Side-chain swaps in a nanobody designed against an S9 peptidase domain protein

The target was a peptidase S9 prolyl oligopeptidase catalytic domain-containing protein from a Gammaproteobacteria bacterium.

Target sequence: MIVVSAANSGNDANVLDRREPLAVLAAHNVLQRYRIDPSRVYVGGFSGGSRVALRLALGYPDLFHAALLNAGSDPIGDAQIPLPPVPLFHQFQESTRLVYLTGKNDNEHLDQDARSRRSMQDWCVFDVAIKTMPWIGHEAADPTEFDRALTALTGDRREADKLGGCRAHIETQLAAQLREVEDLIANNKSEQARAALSKIDARYGGLAAPRSIELAEKIDPADAGRRARRD

Starting nanobody, numbered sequentially along the chain: QVQLQESGGGLVQAGGSLRLSCAASGSTVSKNYVTWYRQAPGKQREWVATMLPDGFTDYASSVEGRFTLSRDNAKNTVYLQMNSLKPEDTAVYYCNLKEGSKDYWGQGTQVTVSS

Predicted structure:
Amino acid sequence: MIVVSAANSGNDANVLDRREPLAVLAAHNVLQRYRIDPSRVYVGGFSGGSRVALRLALGYPDLFHAALLNAGSDPIGDAQIPLPPVPLFHQFQESTRLVYLTGKNDNEHLDQDARSRRSMQDWCVFDVAIKTMPWIGHEAADPTEFDRALTALTGDRREADKLGGCRAHIETQLAAQLREVEDLIANNKSEQARAALSKIDARYGGLAAPRSIELAEKIDPADAGRRARRD
Amino acid sequence: QVQLQESGGGLVQAGGSLRLSCAASGSTVSKNYVTWYRQAPGKQREWVATMLPDGFTDYASSVEGRFTLSRDNAKNTVYLQMNSLKPEDTAVYYCNLKEGSKDYWGQGTQVTVSS
């Protein structure tokens, strides 16, 4: 087992500007230097680092195949952590395991975990395990509890019989909402179309792309041109 | 006031089964953490298993695969199904309910496993 930690990735670092890129670069460097089973690359962290680990697992499911979430997590979707495009999100649902590991006396982070796990259920993410630490509060896992969590993280993938039906329901709802925006555009109801599209983007994130972007351009071609020049 | 009543303990031969019950009043098992602990004579209290409010469960390594938690919300009761019992499982079993930062304890139920 090789354990890698990026330099200058402490709690003061901006998550999107430093901590995520540094972790991805470190994983790439190790994969180039060692014979690694690519299906056994995992990410983990404590507290703020745990929230980064969740974002990495969601954004890079082709690199990280499980996340160890020690005392820090967030909901996905609904403008919390934006969902990635469909191909990546399908891979996350199908092949990524999440292991939550939070001290029984750490009520704040247990509450964060509960909200995070509800979002996993809402977004058809079923390969989720919890390991409790019955004696401690907001602390990094000790070797015994870490070993239990690592065993859970590397265990056999559980079958999710309900994934197909759950995913189809979400995708049907999204398609219906995008159709509603198309109808509003066709009836020259631009303000209503814009409001509806904004709600779709907030809830679904990258799952709605590229169609949500195409519809945004139809509503306001002049605004789409201004955004393109600024990019 | 919150009260917990354990039941289902007793004497059983090794390899046998028992089902422990923890019935709560004054608090709701489906909204709180419910944990089983056990204590053998001369030993420290040991964590056995926890049921989370959302129904997730976790088990100590010594009992995983043999013990199973379940819950009946209508009876406000958590069950610990104990299979393939070993003499090492002999202890007083305590139910704990954690409501926020408050812990409530039952009186315990004796489990004795003979060889």

All structures and outcomes reported here were predicted by computation, and none was measured in an assay.

1. When L52Q was introduced into the starting design, the first incumbent, predicted binding was greatly weakened. In the binder's CDR2, L52 had rested against I130, on a strand of the target. The glutamine candidate could not be docked with confidence, although a polar amide would plausibly be a poor partner for that hydrocarbon side chain.

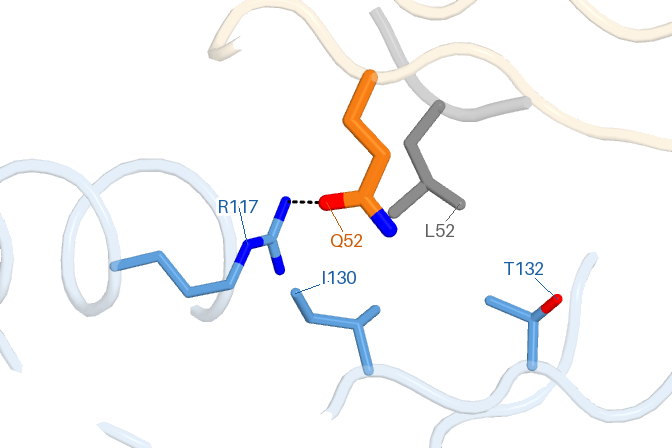
L52Q near target R117, I130 and T132, with the old side chain in gray, the new one in orange and target residues in blue. Each close-up shows one of several predicted models, with close polar atoms joined by dashes; the text counts only contacts that most of the models share.

2. For T57E, also in CDR2, the computed change in binding was negligible. Threonine and glutamate alike only grazed target I130, which suggested that the position lay too far to the edge for the added charge to matter. The incumbent kept T57.

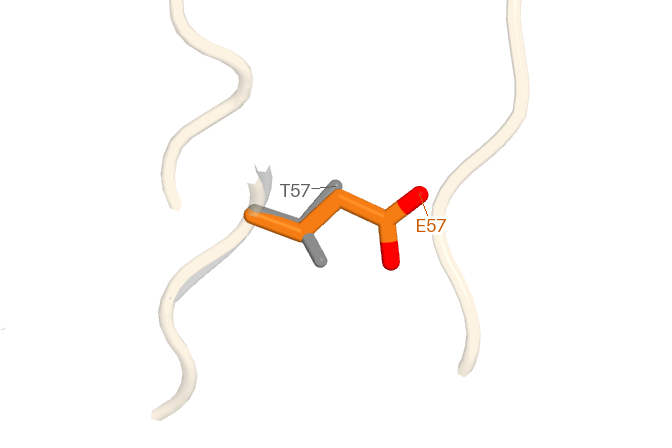
T57E, with no target residue near enough to be drawn.

3. Once D54Y was introduced, the predicted interaction weakened sharply. D54 of CDR2 had formed a salt bridge with R117, on a target helix. No reliable complex emerged with tyrosine, so the likely causes, lost charge and added bulk, could not be told apart.

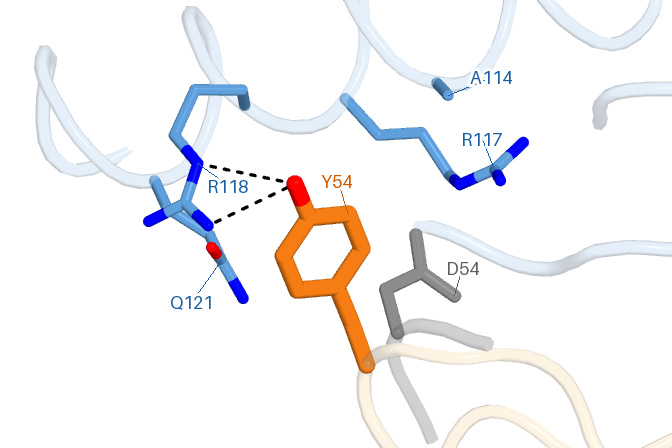
D54Y beside target A114, R117, R118 and Q121.

4. The CDR2 swap F56L made the nanobody bind about as well as before, according to the prediction. Phenylalanine had lain against target R117, V128 and I130, whereas leucine reached only I130, which binder D58 now also touched. The aromatic ring thus seemed dispensable, but with no clear gain F56 stayed.

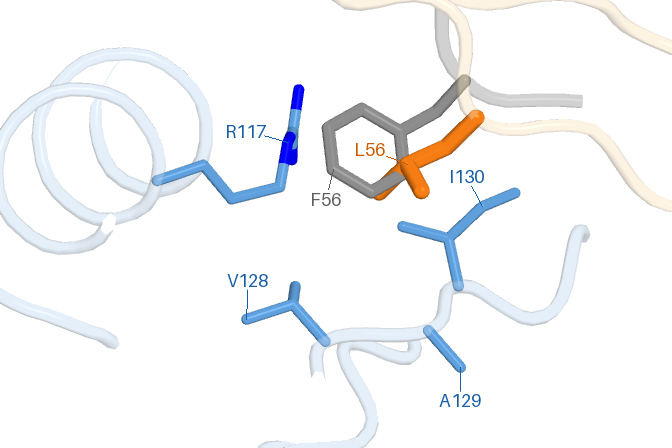
F56L with target R117, V128, A129 and I130.

5. Taken together, Y33W and D54E appeared to favor binding in the model, and this candidate became the incumbent. In CDR1, tryptophan kept the tyrosine's contact with target L110 and extended its broader ring to target K104. E54 preserved the salt bridge to R117 from a longer side chain. These changes may have outweighed the loss of hydrogen bonds from binder K98 to the K104 backbone and from binder S101 to target N107, although neither swap was tested alone.

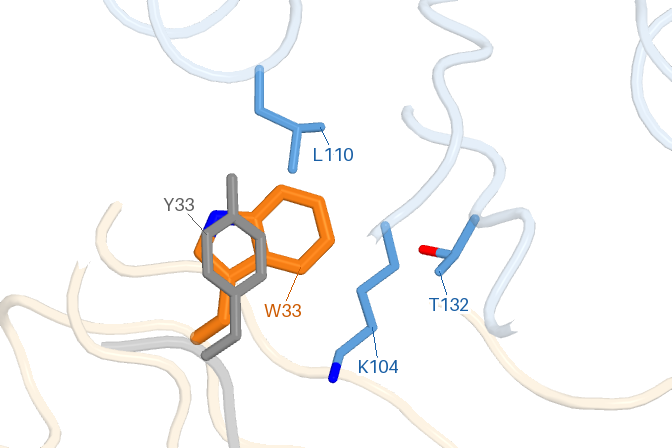
Y33W with target K104, L110 and T132.

6. With L52M and D58V in the binder, predicted affinity fell steeply. L52 had contacted target I130, while D58, also in CDR2, had formed salt bridges with target K131 and R148 and a hydrogen bond to the backbone of T132. The candidate settled in a different pose, with M52 against target A196 and I200 and V58 against A195 and K199. Valine could make none of the aspartate's polar interactions, which may have helped to dislodge the binder, but the methionine's share was unknown.

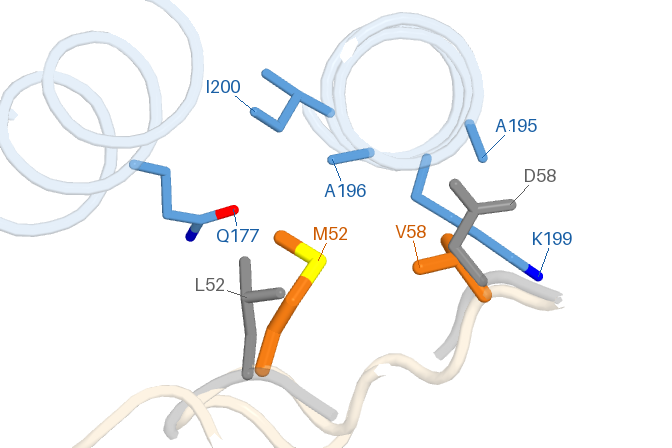
D58V and L52M, with the old binder laid onto the new pose, near target Q177, A195, A196, K199 and I200.

7. When D58E and S101I were introduced into the incumbent, computed binding was much weakened, and the placement of the binder became uncertain. S101 of CDR3 had only brushed target N107, whereas D58 had engaged K131, T132 and R148. The longer acid was therefore the likelier cause, though this pair could not establish it.

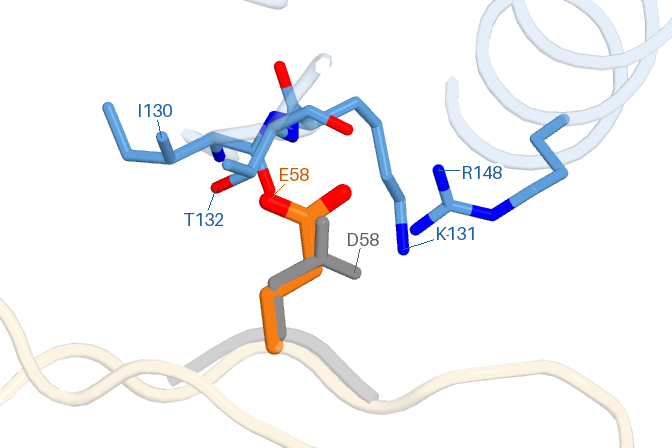
D58E, laid onto the earlier design's pose, with target I130, K131, T132 and R148.

8. For the CDR3 swap K98D, the predicted change in binding was a decrease. Lysine had lain along target K104 and hydrogen-bonded to N107. Aspartate gave up these contacts for a salt bridge with K104, and that loop residue lost its hydrogen bonds to binder Y37 and N96 and its salt bridge to binder D103. The new charge pair seemed to come at the expense of an established network, and K98 was retained.

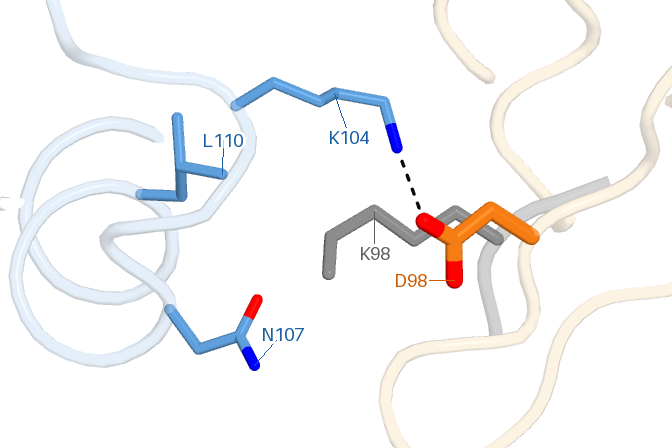
K98D with target K104, N107 and L110.

9. Once L52I and D103E were introduced, the modelled interaction strengthened, and both were carried forward. Isoleucine remained against target I130, and the glutamate in CDR3 maintained the salt bridge to target K104. Binder K98 also regained its hydrogen bond to the K104 backbone. Each swap kept its chemistry while changing shape or reach, which suggested a finer fit, but neither could be credited separately.

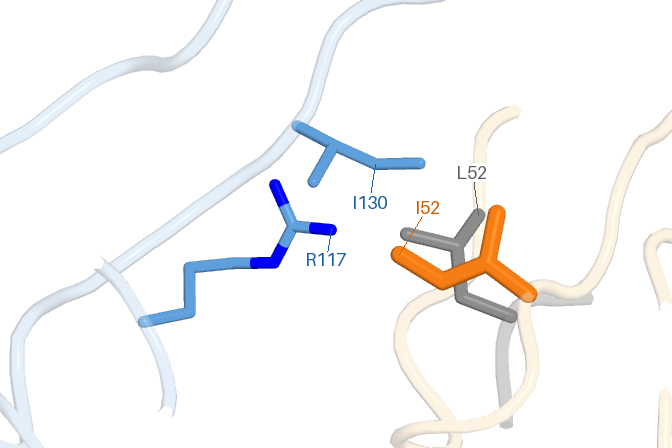
L52I with target R117 and I130.

10. The pair I52M and F56I was predicted to make the nanobody bind far worse. Both new side chains touched target I130, but position 56 no longer reached R117 or V128, and binder W33 lost contact with K104. Flexible methionine and β-branched isoleucine may have fitted the strand less closely, so hydrophobicity alone seemed insufficient. The incumbent was unchanged.

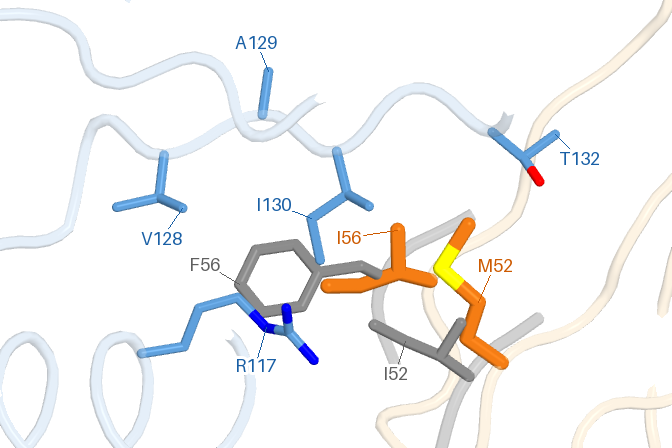
F56I and I52M with target R117, V128, A129, I130 and T132.

11. Taken on its own, D58E appeared strongly to disfavor binding in the prediction. Glutamate kept the aspartate's packing against target K131 and T132 and its hydrogen bonds to T132, but lost the salt bridges to K131 and R148. Binder F56 also parted from R117. With the charge unchanged, the extra methylene had probably displaced the carboxylate from its position between the basic residues, which could also account for candidate 7.

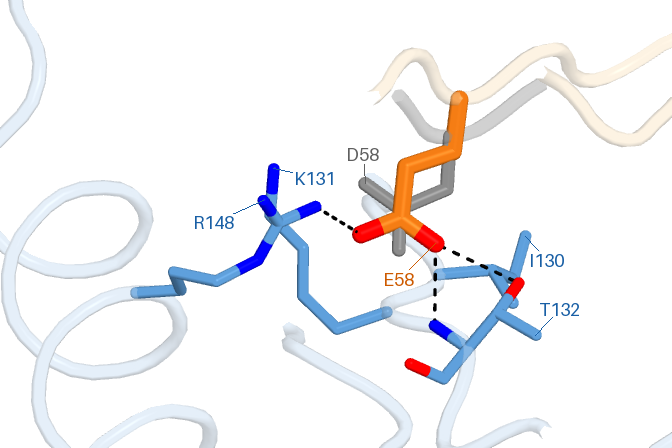
D58E with target I130, K131, T132 and R148.

12. With D58W in the binder, expected affinity dropped severely, and the model found no dependable arrangement of the complex. A large, uncharged indole could not replace the salt bridges to target K131 and R148 and may have crowded T132. Together with the valine and glutamate candidates, this suggested a need for both negative charge and a short side chain.

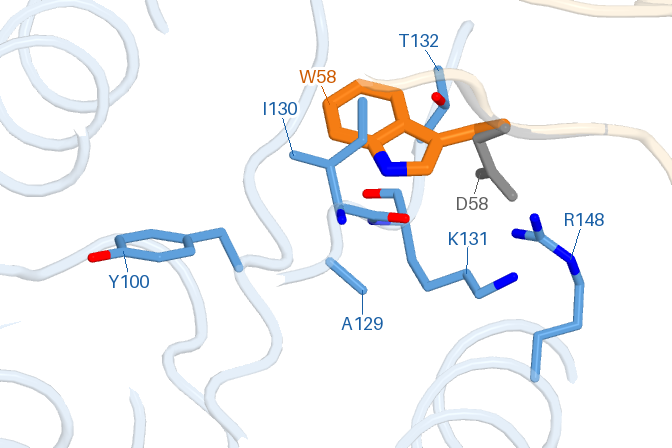
D58W, laid onto the earlier design's pose, with target Y100, A129, I130, K131, T132 and R148.

13. When K98R was introduced into the incumbent, predicted binding was greatly weakened. Like lysine, arginine lay against target K104 and hydrogen-bonded to its backbone and to N107. The contacts therefore did not explain the loss, but positive charge alone was evidently not enough.

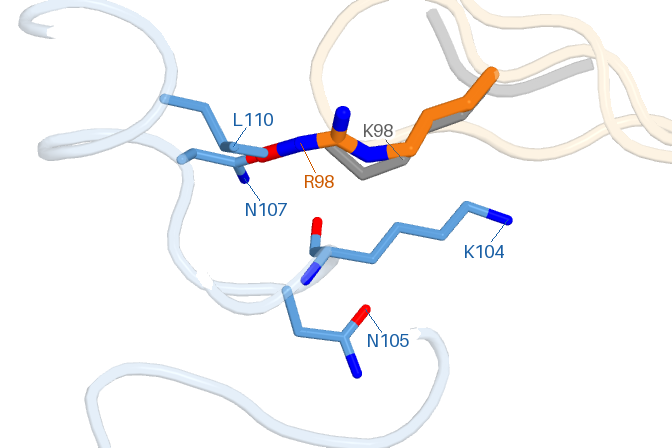
K98R with target K104, N105, N107 and L110.

14. For F56L, now made in an incumbent carrying W33, I52, E54 and E103, the computed change in binding was an increase, and the swap was kept. Leucine gave up the phenylalanine's contact with target R117 but held both V128 and I130. Binder D58 stopped packing against target T132, while binder T50 gained a hydrogen bond to it, and framework residues Y37 and R45 came against target P134 and W135, respectively. The smaller side chain may have let the nanobody seat more closely. Since the same swap had been about neutral in candidate 4, its value depended on the surrounding sequence.

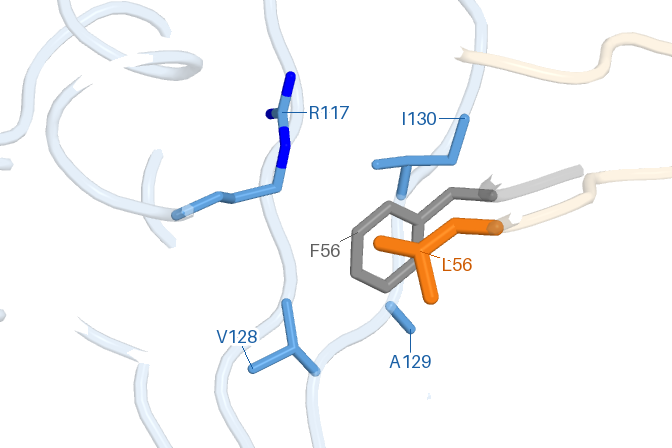
F56L with target R117, V128, A129 and I130.

15. Once L56V was introduced, the predicted interaction weakened. Valine still touched target I130 but exchanged V128 for A129, and binder R45 lost its contact with W135. The shorter side chain seemed unable to span V128 and I130 in this setting, and leucine stayed.

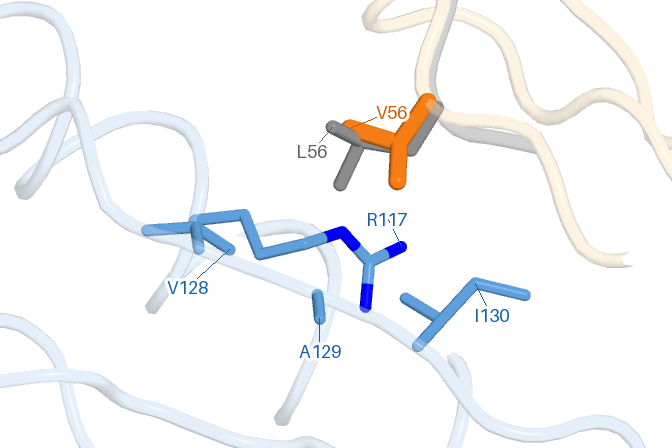
L56V with target R117, V128, A129 and I130.

16. Together, L56Y and K98Y made the nanobody bind far worse in the model. Y56 added target R117 to the contacts with V128 and I130, while Y98 kept K104 and N107 but lost the hydrogen bond to the K104 backbone. Binder R45 parted from W135, and binder T50 from T132. The added bulk may have undone the closer seating, although the loss could not be assigned to either tyrosine.

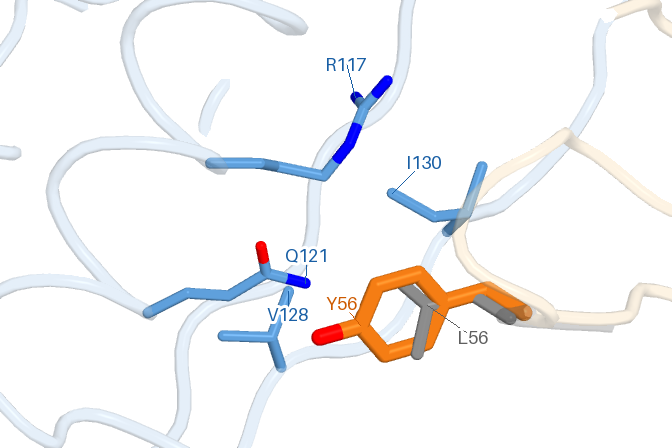
L56Y with target R117, Q121, V128 and I130.

The best design overall was candidate 14, which carried Y33W, L52I, D54E, F56L and D103E. It was predicted to bind far better than the starting nanobody, with a confidently modelled interface.

Final sequence: QVQLQESGGGLVQAGGSLRLSCAASGSTVSKNWVTWYRQAPGKQREWVATMIPEGLTDYASSVEGRFTLSRDNAKNTVYLQMNSLKPEDTAVYYCNLKEGSKEYWGQGTQVTVSS

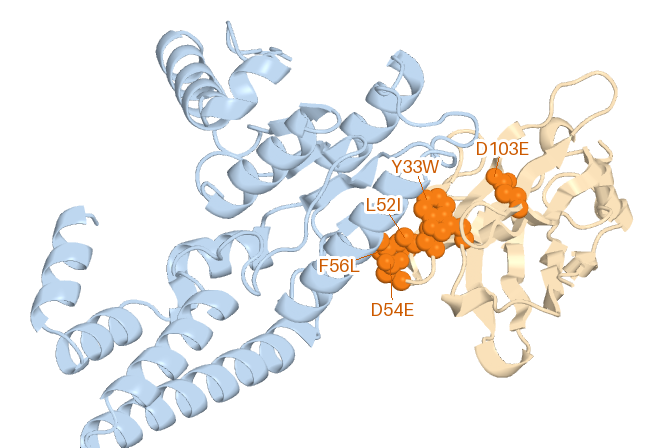
The final complex, with the target in pale blue, the binder in pale orange and the side chains that differ from the start as orange spheres.

On this target, the predictions favored a short acid at binder position 58, where aspartate bridged target K131 and R148 and hydrogen-bonded to T132. They favored aliphatic side chains over the target strand, with isoleucine at 52 on I130 and leucine at 56 across V128 and I130, together with an acid at 54 facing R117. Target K104 was best served by binder W33, Y37, N96, K98 and E103, with K98 also bonding to N107, although W33, I52, E54 and E103 were each adopted only as part of a pair. Framework residues Y37, R45 and W47 covered the target loop at P134 and W135, while position 57 appeared to matter little.

The predictions argued against glutamine at 52, tyrosine at 54, valine at 56, and any of the tested replacements for D58 or K98. Methionine at 52 and isoleucine or tyrosine at 56 were also suspect, though only from paired swaps. Keeping the charge was no safeguard, since D58E and K98R each brought a large predicted loss.